# Side-chain substitutions in a minibinder against a DUF2283 protein

The target is a DUF2283 domain-containing protein from Alcaligenaceae.

Target sequence: MRLLHPNPKRKDPVVLEYRDGTQLLFSYEVPIAAFIPGQGYIVSDEDMSPTNERRVAEWVDFSNAREVSQDQIFHVITSRRNLTAEEAE

Starting binder sequence: SEAEEDARRFLEYMGAYDDAIYLLLVEHDPGDSEEDVMEMVADLERGAARLARDYAARAARYRQ

The two are predicted to dock like this:
């Protein structure tokens, strides 16, 4: 796992990059966007502060991302966990 | 039921936070600063704690 900083002058937002290339953009403790290999970018459809909108835009062009529910963003974390358990086979 | 679905979701999300914390502590890339890793772990712990508090409040209503 790696940490990525879309803005190298700031410690927030933080992107978690998993070994399969899945990326999760965190604004503090809340995942607000993701990149899923083979599917592309997704962004939470919750009303975002102007700051969070800017943070997402530093990482991805909104025209290249699907809007999804916040629950679907959390499901990326859950699905990633299940996929990583598939090491032995 | 609503209570069963909520409990299942809670356990899944808590597990996801716990996994991310584990991977950061055990398998973070050597290029990442330890300070940045520990700050992100603290943020994830805060998210898990908020999730647990929100669930506990809802679960109290289910047990009535």
């Amino acid at each position: 796992m790696r940490l990525l900083h879309p803005n190298p002058k700031r410690k927030d937002p933080v992107v978690l990059e998993y070994r399969d290339g899945t990326q999760l953009l965190f604004s503090y403790e809340v995942p607000i966007a993701a990149f899923i290999p083979g599917q592309g970018y997704i962004v939470s459809d919750e009303d975002m502060s102007p700051t969070n909108e800017r943070r997402v835009a530093e990482w991805v062009d909104f025209s290249n991302a699907r809007e999804v529910s916040q629950d679907q963003i959390f499901h990326v974390i859950t699905s990633r966990r299940n996929l990583t358990a598939e090491e032995a086979e | 039921s609503e209570a069963e679905e909520d409990a299942r979701r809670f356990l899944e999300y808590m597990g996801a936070y716990d996994d991310a914390i584990y991977l950061l502590l055990v398998e973070h890339d050597p290029g990442d600063s330890e300070e940045d890793v520990m700050e992100m772990v603290a943020d994830l712990e805060r998210g898990a704690a908020r999730l647990a508090r929100d669930y506990a409040a809802r679960a109290a209503r289910y047990r009535q």

All structures and binding effects here are inferred by computation, not observed.

## Trial 1: E12→H

Problem: Binder E12, in helix 1, rests against target T78. How does histidine fare there?

Solution: It is predicted to improve binding and enters the working design. H12 hydrogen-bonds to target T78 and also contacts F74 and H75, so a polar ring seems to suit this partly aromatic patch.

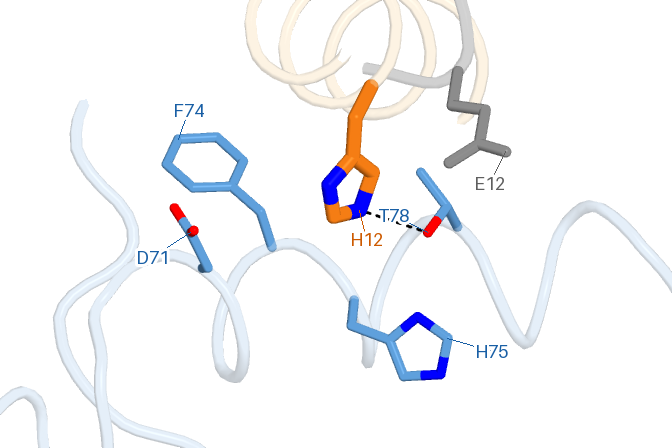
E12→H, with the old side chain gray, the new one orange, and target D71, F74, H75 and T78 blue. Each close-up shows one of several predicted models, with close polar atoms joined by dashes; only those that persist from model to model count as bonds in the text.

## Trial 2: D32→Y

Problem: Binder loop residue D32 touches target R2 and L3 and hydrogen-bonds to the L3 backbone. What does tyrosine do?

Solution: The calculation disfavors it, so D32 stays. Tyrosine makes the same contacts, but losing a negative charge beside target R2 may be costly.

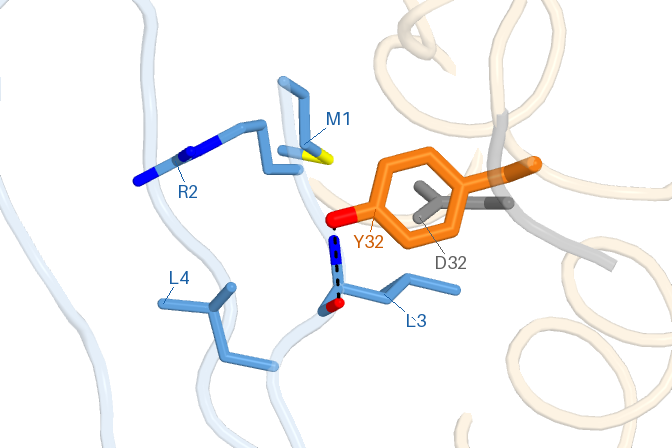
D32→Y beside target M1, R2, L3 and L4.

## Trial 3: D29→F

Problem: In the binder's loop, D29 touches target R2 and shares a backbone hydrogen bond with M1. What happens with phenylalanine?

Solution: It is predicted to impair binding severely and is dropped. The variant cannot be placed reliably. Possibly the bulky ring upsets the loop shape needed for backbone pairing.

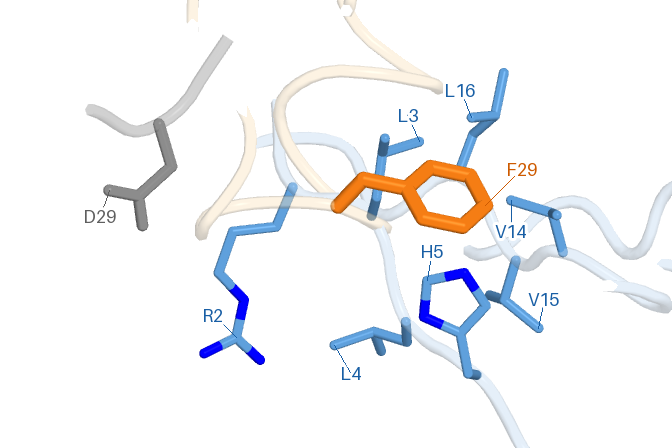
D29→F overlaid on the earlier pose, near target R2, L3, H5 and V14.

## Trial 4: R9→N

Problem: Binder R9, in helix 1, only grazes target D71. How does asparagine compare?

Solution: It is predicted to be very harmful, and R9 stays. N9 also grazes D71, but binder H12 loses its hydrogen bond to target T78. Asparagine is a poor helix former and may unsettle this stretch.

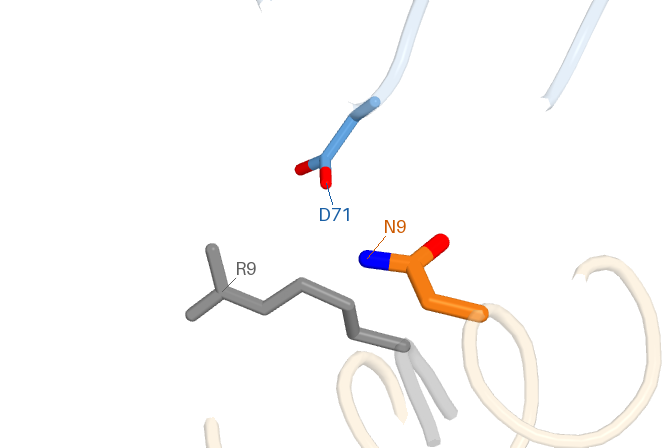
R9→N beside target D71.

## Trial 5: Y17→W

Problem: Binder Y17, in helix 1, lies against target F74 and hydrogen-bonds to the E29 backbone. What follows from tryptophan?

Solution: The calculation strongly disfavors it, so Y17 remains. No dependable binding arrangement emerges. The larger ring probably cannot reproduce the fit of tyrosine and its hydroxyl.

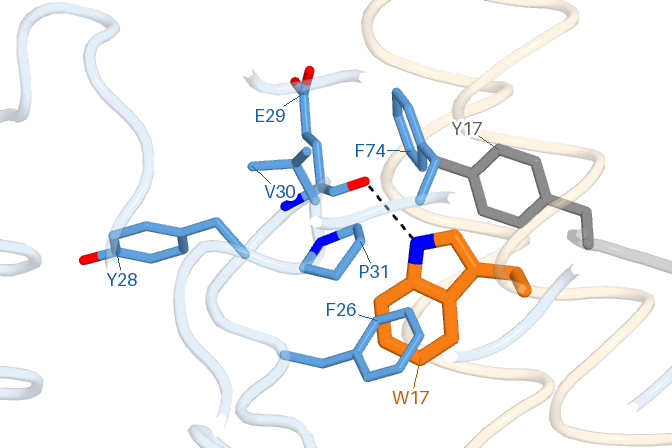
Y17→W among target F26, E29, P31 and F74.

## Trial 6: Y13→M/G15→Y

Problem: In binder helix 1, Y13 contacts target F74 and hydrogen-bonds to D71, while G15 brushes T78. How do methionine and tyrosine fare in their places?

Solution: Together they are predicted to impair binding, and neither is kept. M13 retains only target F74, while Y15 hydrogen-bonds to target R81. Losing D71 may outweigh that gain, though the two effects cannot be separated.

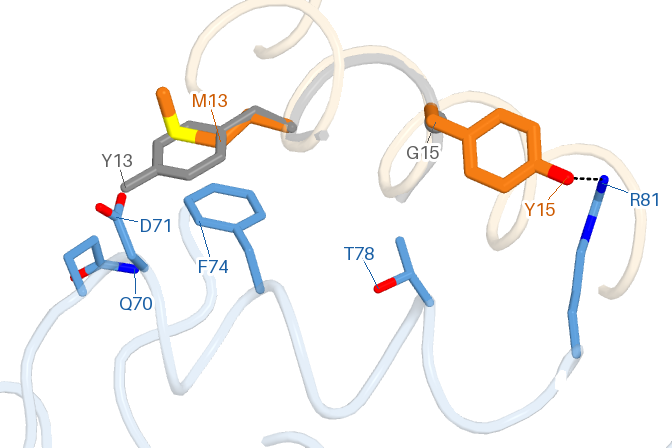
Y13→M/G15→Y with target D71, F74, T78 and R81.

## Trial 7: L44→A

Problem: Binder L44, in helix 2, sits against target F26. What does shortening it to alanine do?

Solution: It is predicted to impair binding greatly, so L44 stays. Alanine makes no lasting target contact and probably leaves a gap in the hydrophobic packing.

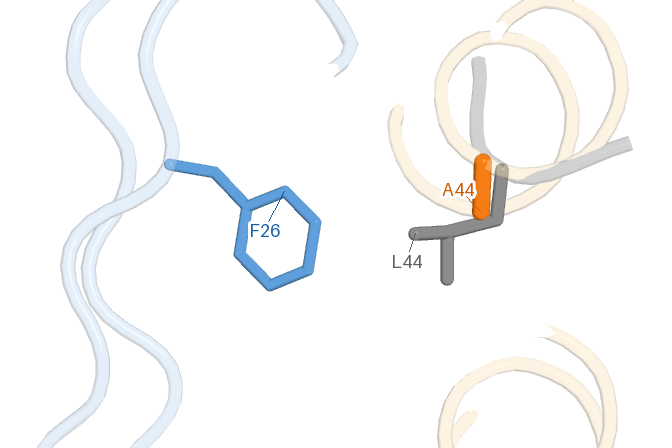
L44→A beside target F26.

## Trial 8: Y17→F

Problem: Binder Y17 links target F74 and the E29 backbone. What if only its hydroxyl is removed?

Solution: The substitution is predicted to be very harmful and is discarded. The binder's placement becomes uncertain. Since the ring survives, the hydrogen bond to target E29 looks like an anchor.

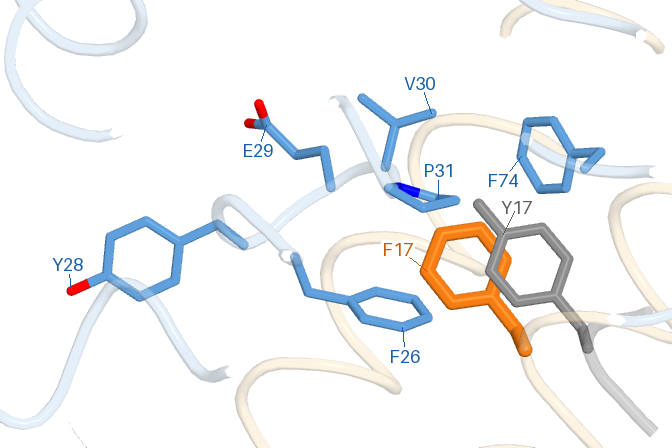
Y17→F among target F26, E29, P31 and F74.

## Trial 9: L44→Y

Problem: Binder L44 meets the ring of target F26. How does tyrosine do here?

Solution: It is strongly disfavored by the calculation, and leucine remains. No trustworthy complex is obtained. Taken with alanine, this suggests a site sized for a medium nonpolar side chain.

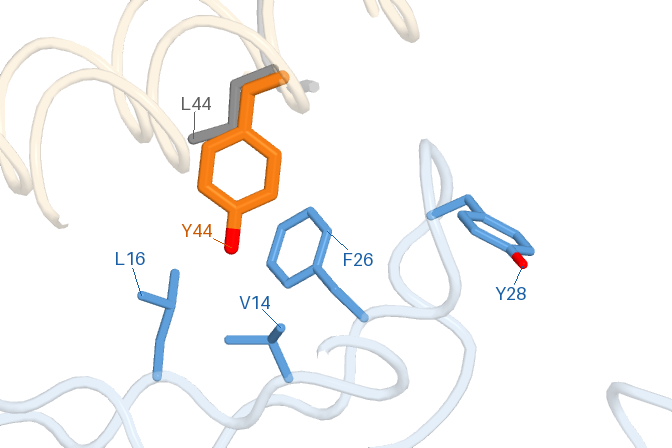
L44→Y near target V14, L16, F26 and Y28.

## Trial 10: H12→Y/L24→T

Problem: In binder helix 1, H12 contacts target F74, H75 and T78, and L24 contacts target M1, L3 and L16. What do these substitutions do together?

Solution: The pair is predicted to be harmless but brings no clear gain and is not adopted. Y12 hydrogen-bonds to target H75 and T78, while T24 reaches only target M1. Several other contacts shift, and gains may offset losses.

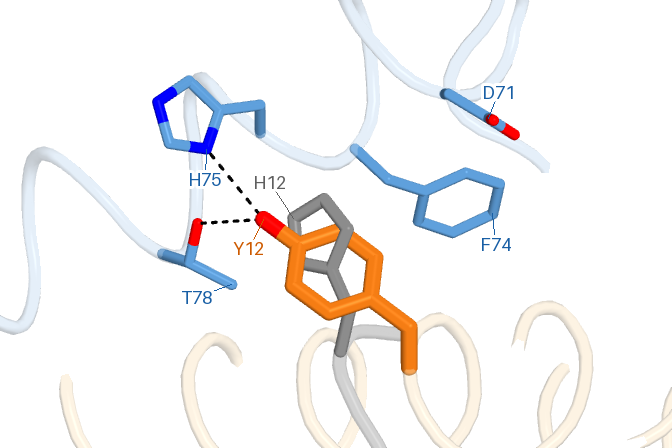
H12→Y with target D71, F74, H75 and T78.

## Trial 11: D19→E

Problem: Binder D19, in helix 1, touches target R81. What does a longer acid do?

Solution: Predicted binding is about unchanged, and D19 stays. Glutamate keeps both charge and contact, and the flexible arginine probably accommodates either length.

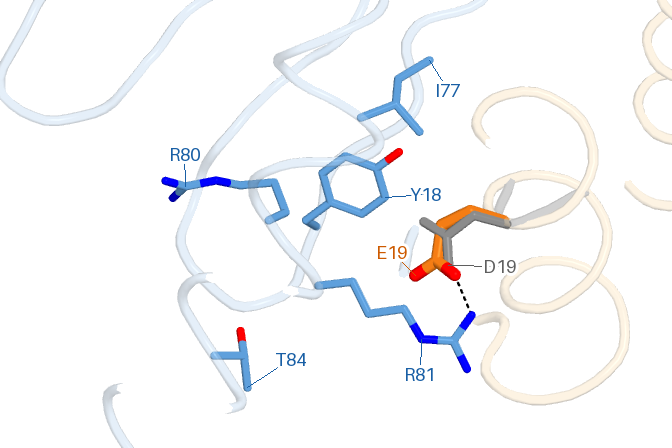
D19→E near target Y18, I77, R80 and R81.

## Trial 12: L24→K

Problem: Binder L24 nestles among target M1, L3 and L16. How does lysine fare?

Solution: It is predicted to impair binding sharply and is set aside. Its contacts cannot be assigned reliably, but burying a charge among nonpolar side chains is a likely penalty.

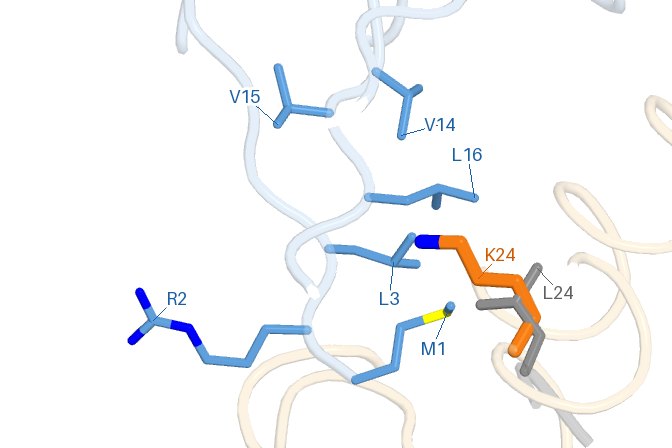
L24→K overlaid on the earlier pose, near target M1, L3 and L16.

## Trial 13: L24→A/R46→Q

Problem: Binder L24 touches target M1, L3 and L16, while R46, in binder helix 2, has no consistent target partner. What happens with alanine and glutamine?

Solution: The calculation disfavors the pair, so neither is kept. A24 retains only target M1, Q46 touches target E29, and binder E39 loses its salt bridge to target K11. Reduced hydrophobic packing may contribute, but neither substitution is tested alone.

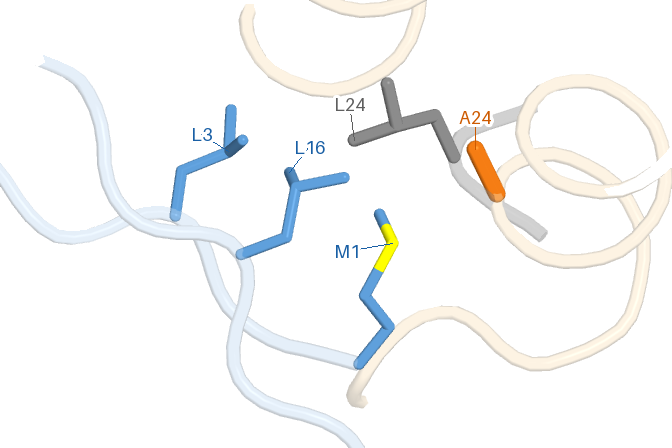
L24→A with target M1, L3 and L16.

## Trial 14: V26→F

Problem: Binder V26, ending helix 1, makes no persistent target contact. What does phenylalanine do?

Solution: It is predicted to be helpful and joins the working design. The new ring has no regular target partner either, so contacts do not explain the gain.

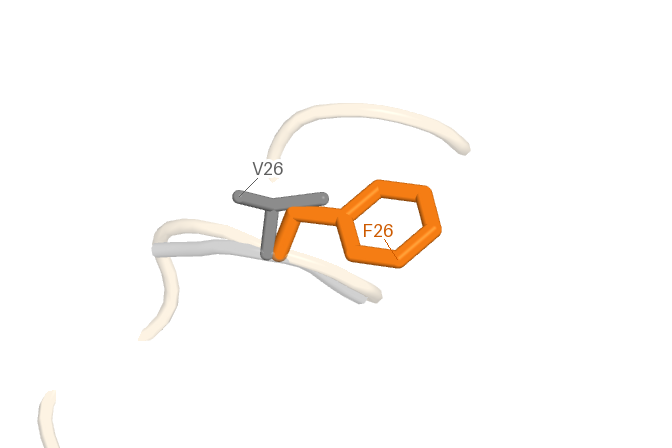
V26→F, with no target residue close enough to draw.

## Trial 15: Y13→Q/A20→L

Problem: In binder helix 1, Y13 contacts target F74 and hydrogen-bonds to the D71 backbone, while A20 just reaches target L16 and I77. How do glutamine and leucine compare?

Solution: The pair is favored by the calculation, and both carry forward. Q13 touches target F74 and hydrogen-bonds to D71, unlike the earlier methionine. L20 contacts target M1, L16, F26 and I77, plausibly filling a hydrophobic hollow, though neither substitution can be credited alone.

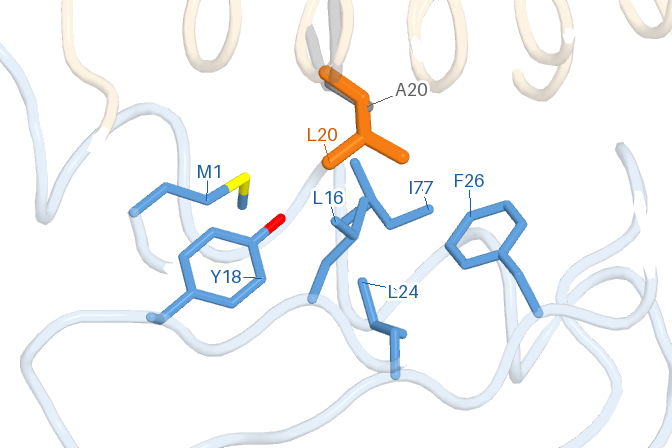
A20→L among target M1, L16, F26 and I77.

## Trial 16: H28→P

Problem: Binder loop residue H28 lightly touches target M1. What is the effect of proline?

Solution: It is predicted to be very harmful, so H28 stays. The modelled complex is unreliable. Proline restricts the backbone and may stop the flanking binder residues, E27 and D29, from hydrogen-bonding to target M1.

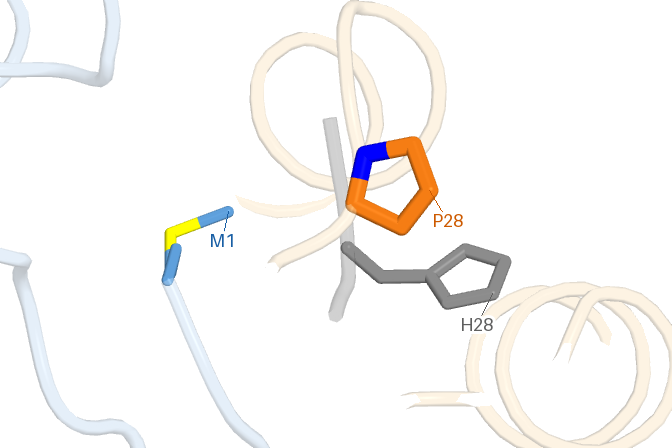
H28→P beside target M1.

## Trial 17: M40→Q

Problem: Binder M40, in helix 2, contacts target L3, V14, L16 and F26. How does polar glutamine fare?

Solution: It is predicted to be roughly neutral, and M40 is retained. Q40 loses target L16 and F26 but hydrogen-bonds to K11, whose salt bridge with binder E39 gives way to one with D43. Polar gains may balance the lost packing.

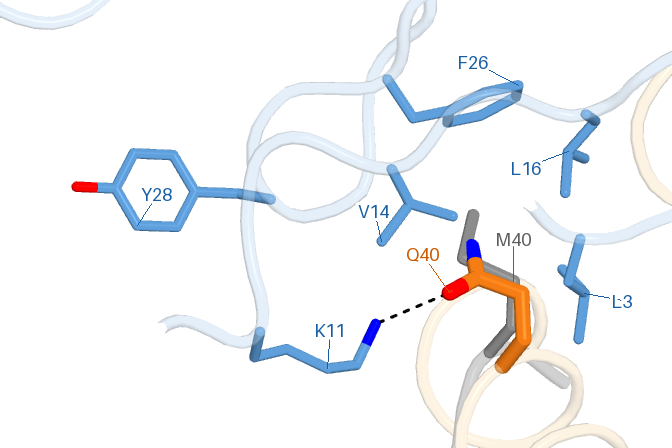
M40→Q among target L3, K11, V14, L16 and F26.

## Trial 18: R9→E

Problem: In the working design, R9 now rests against target D71. What does reversing its charge do?

Solution: It is predicted to improve binding and is kept. E9 touches target D71 despite their like charges, and the backbone of binder G15 gains a hydrogen bond to target R81. Local contacts do not explain the gain. Glutamate and arginine both suit helices better than asparagine, so helix stability may matter here.

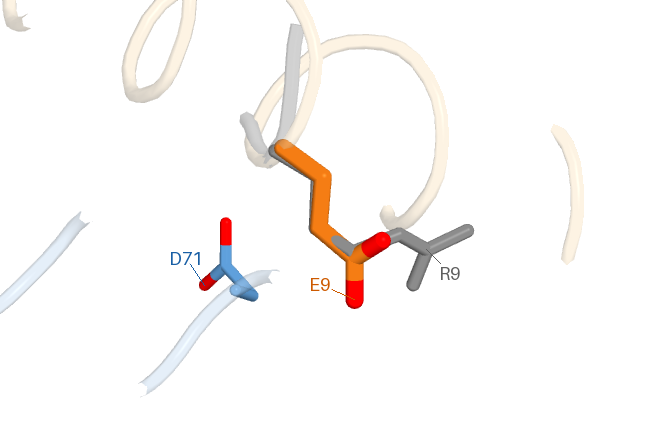
R9→E beside target D71.

## The resulting design

The best design overall carries R9→E/E12→H/Y13→Q/A20→L/V26→F and is predicted to bind far better than the start.

Final sequence: SEAEEDAREFLHQMGAYDDLIYLLLFEHDPGDSEEDVMEMVADLERGAARLARDYAARAARYRQ

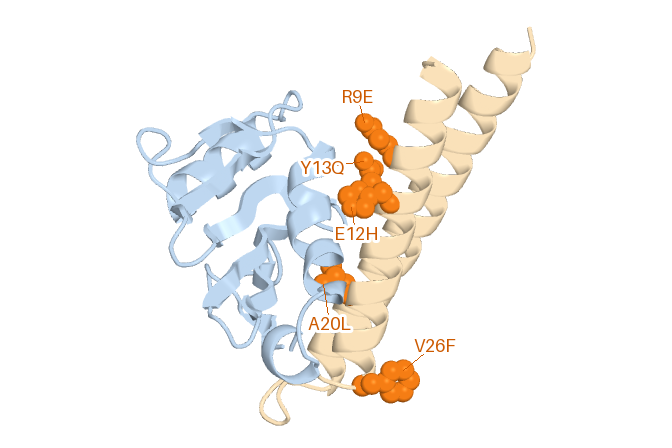
The final complex, with the target pale blue, the binder pale orange and the substituted side chains as orange spheres.

## What this target wants

The predictions favor nonpolar side chains over target M1, L3, L16, F26 and I77, supplied by binder L20, L24 and L44, with methionine or glutamine at 40. They favor tyrosine at binder position 17, bonded to the target E29 backbone, and a loop that pairs with the target M1 backbone and keeps aspartates at 29 and 32.

Along the target helix from D71 to R81, the favored binder has a hydrogen-bonding ring at 12, glutamine at 13 (tested only with L20), either acid at 19 and helix-friendly glutamate at 9. Phenylalanine is also preferred at binder position 26, for unclear reasons.

In the binder, the predictions argue against removing the hydroxyl or enlarging the ring at 17, lysine at 24, a tiny or bulky residue at 44, asparagine at 9, proline at 28 and aromatic replacements for the loop aspartates.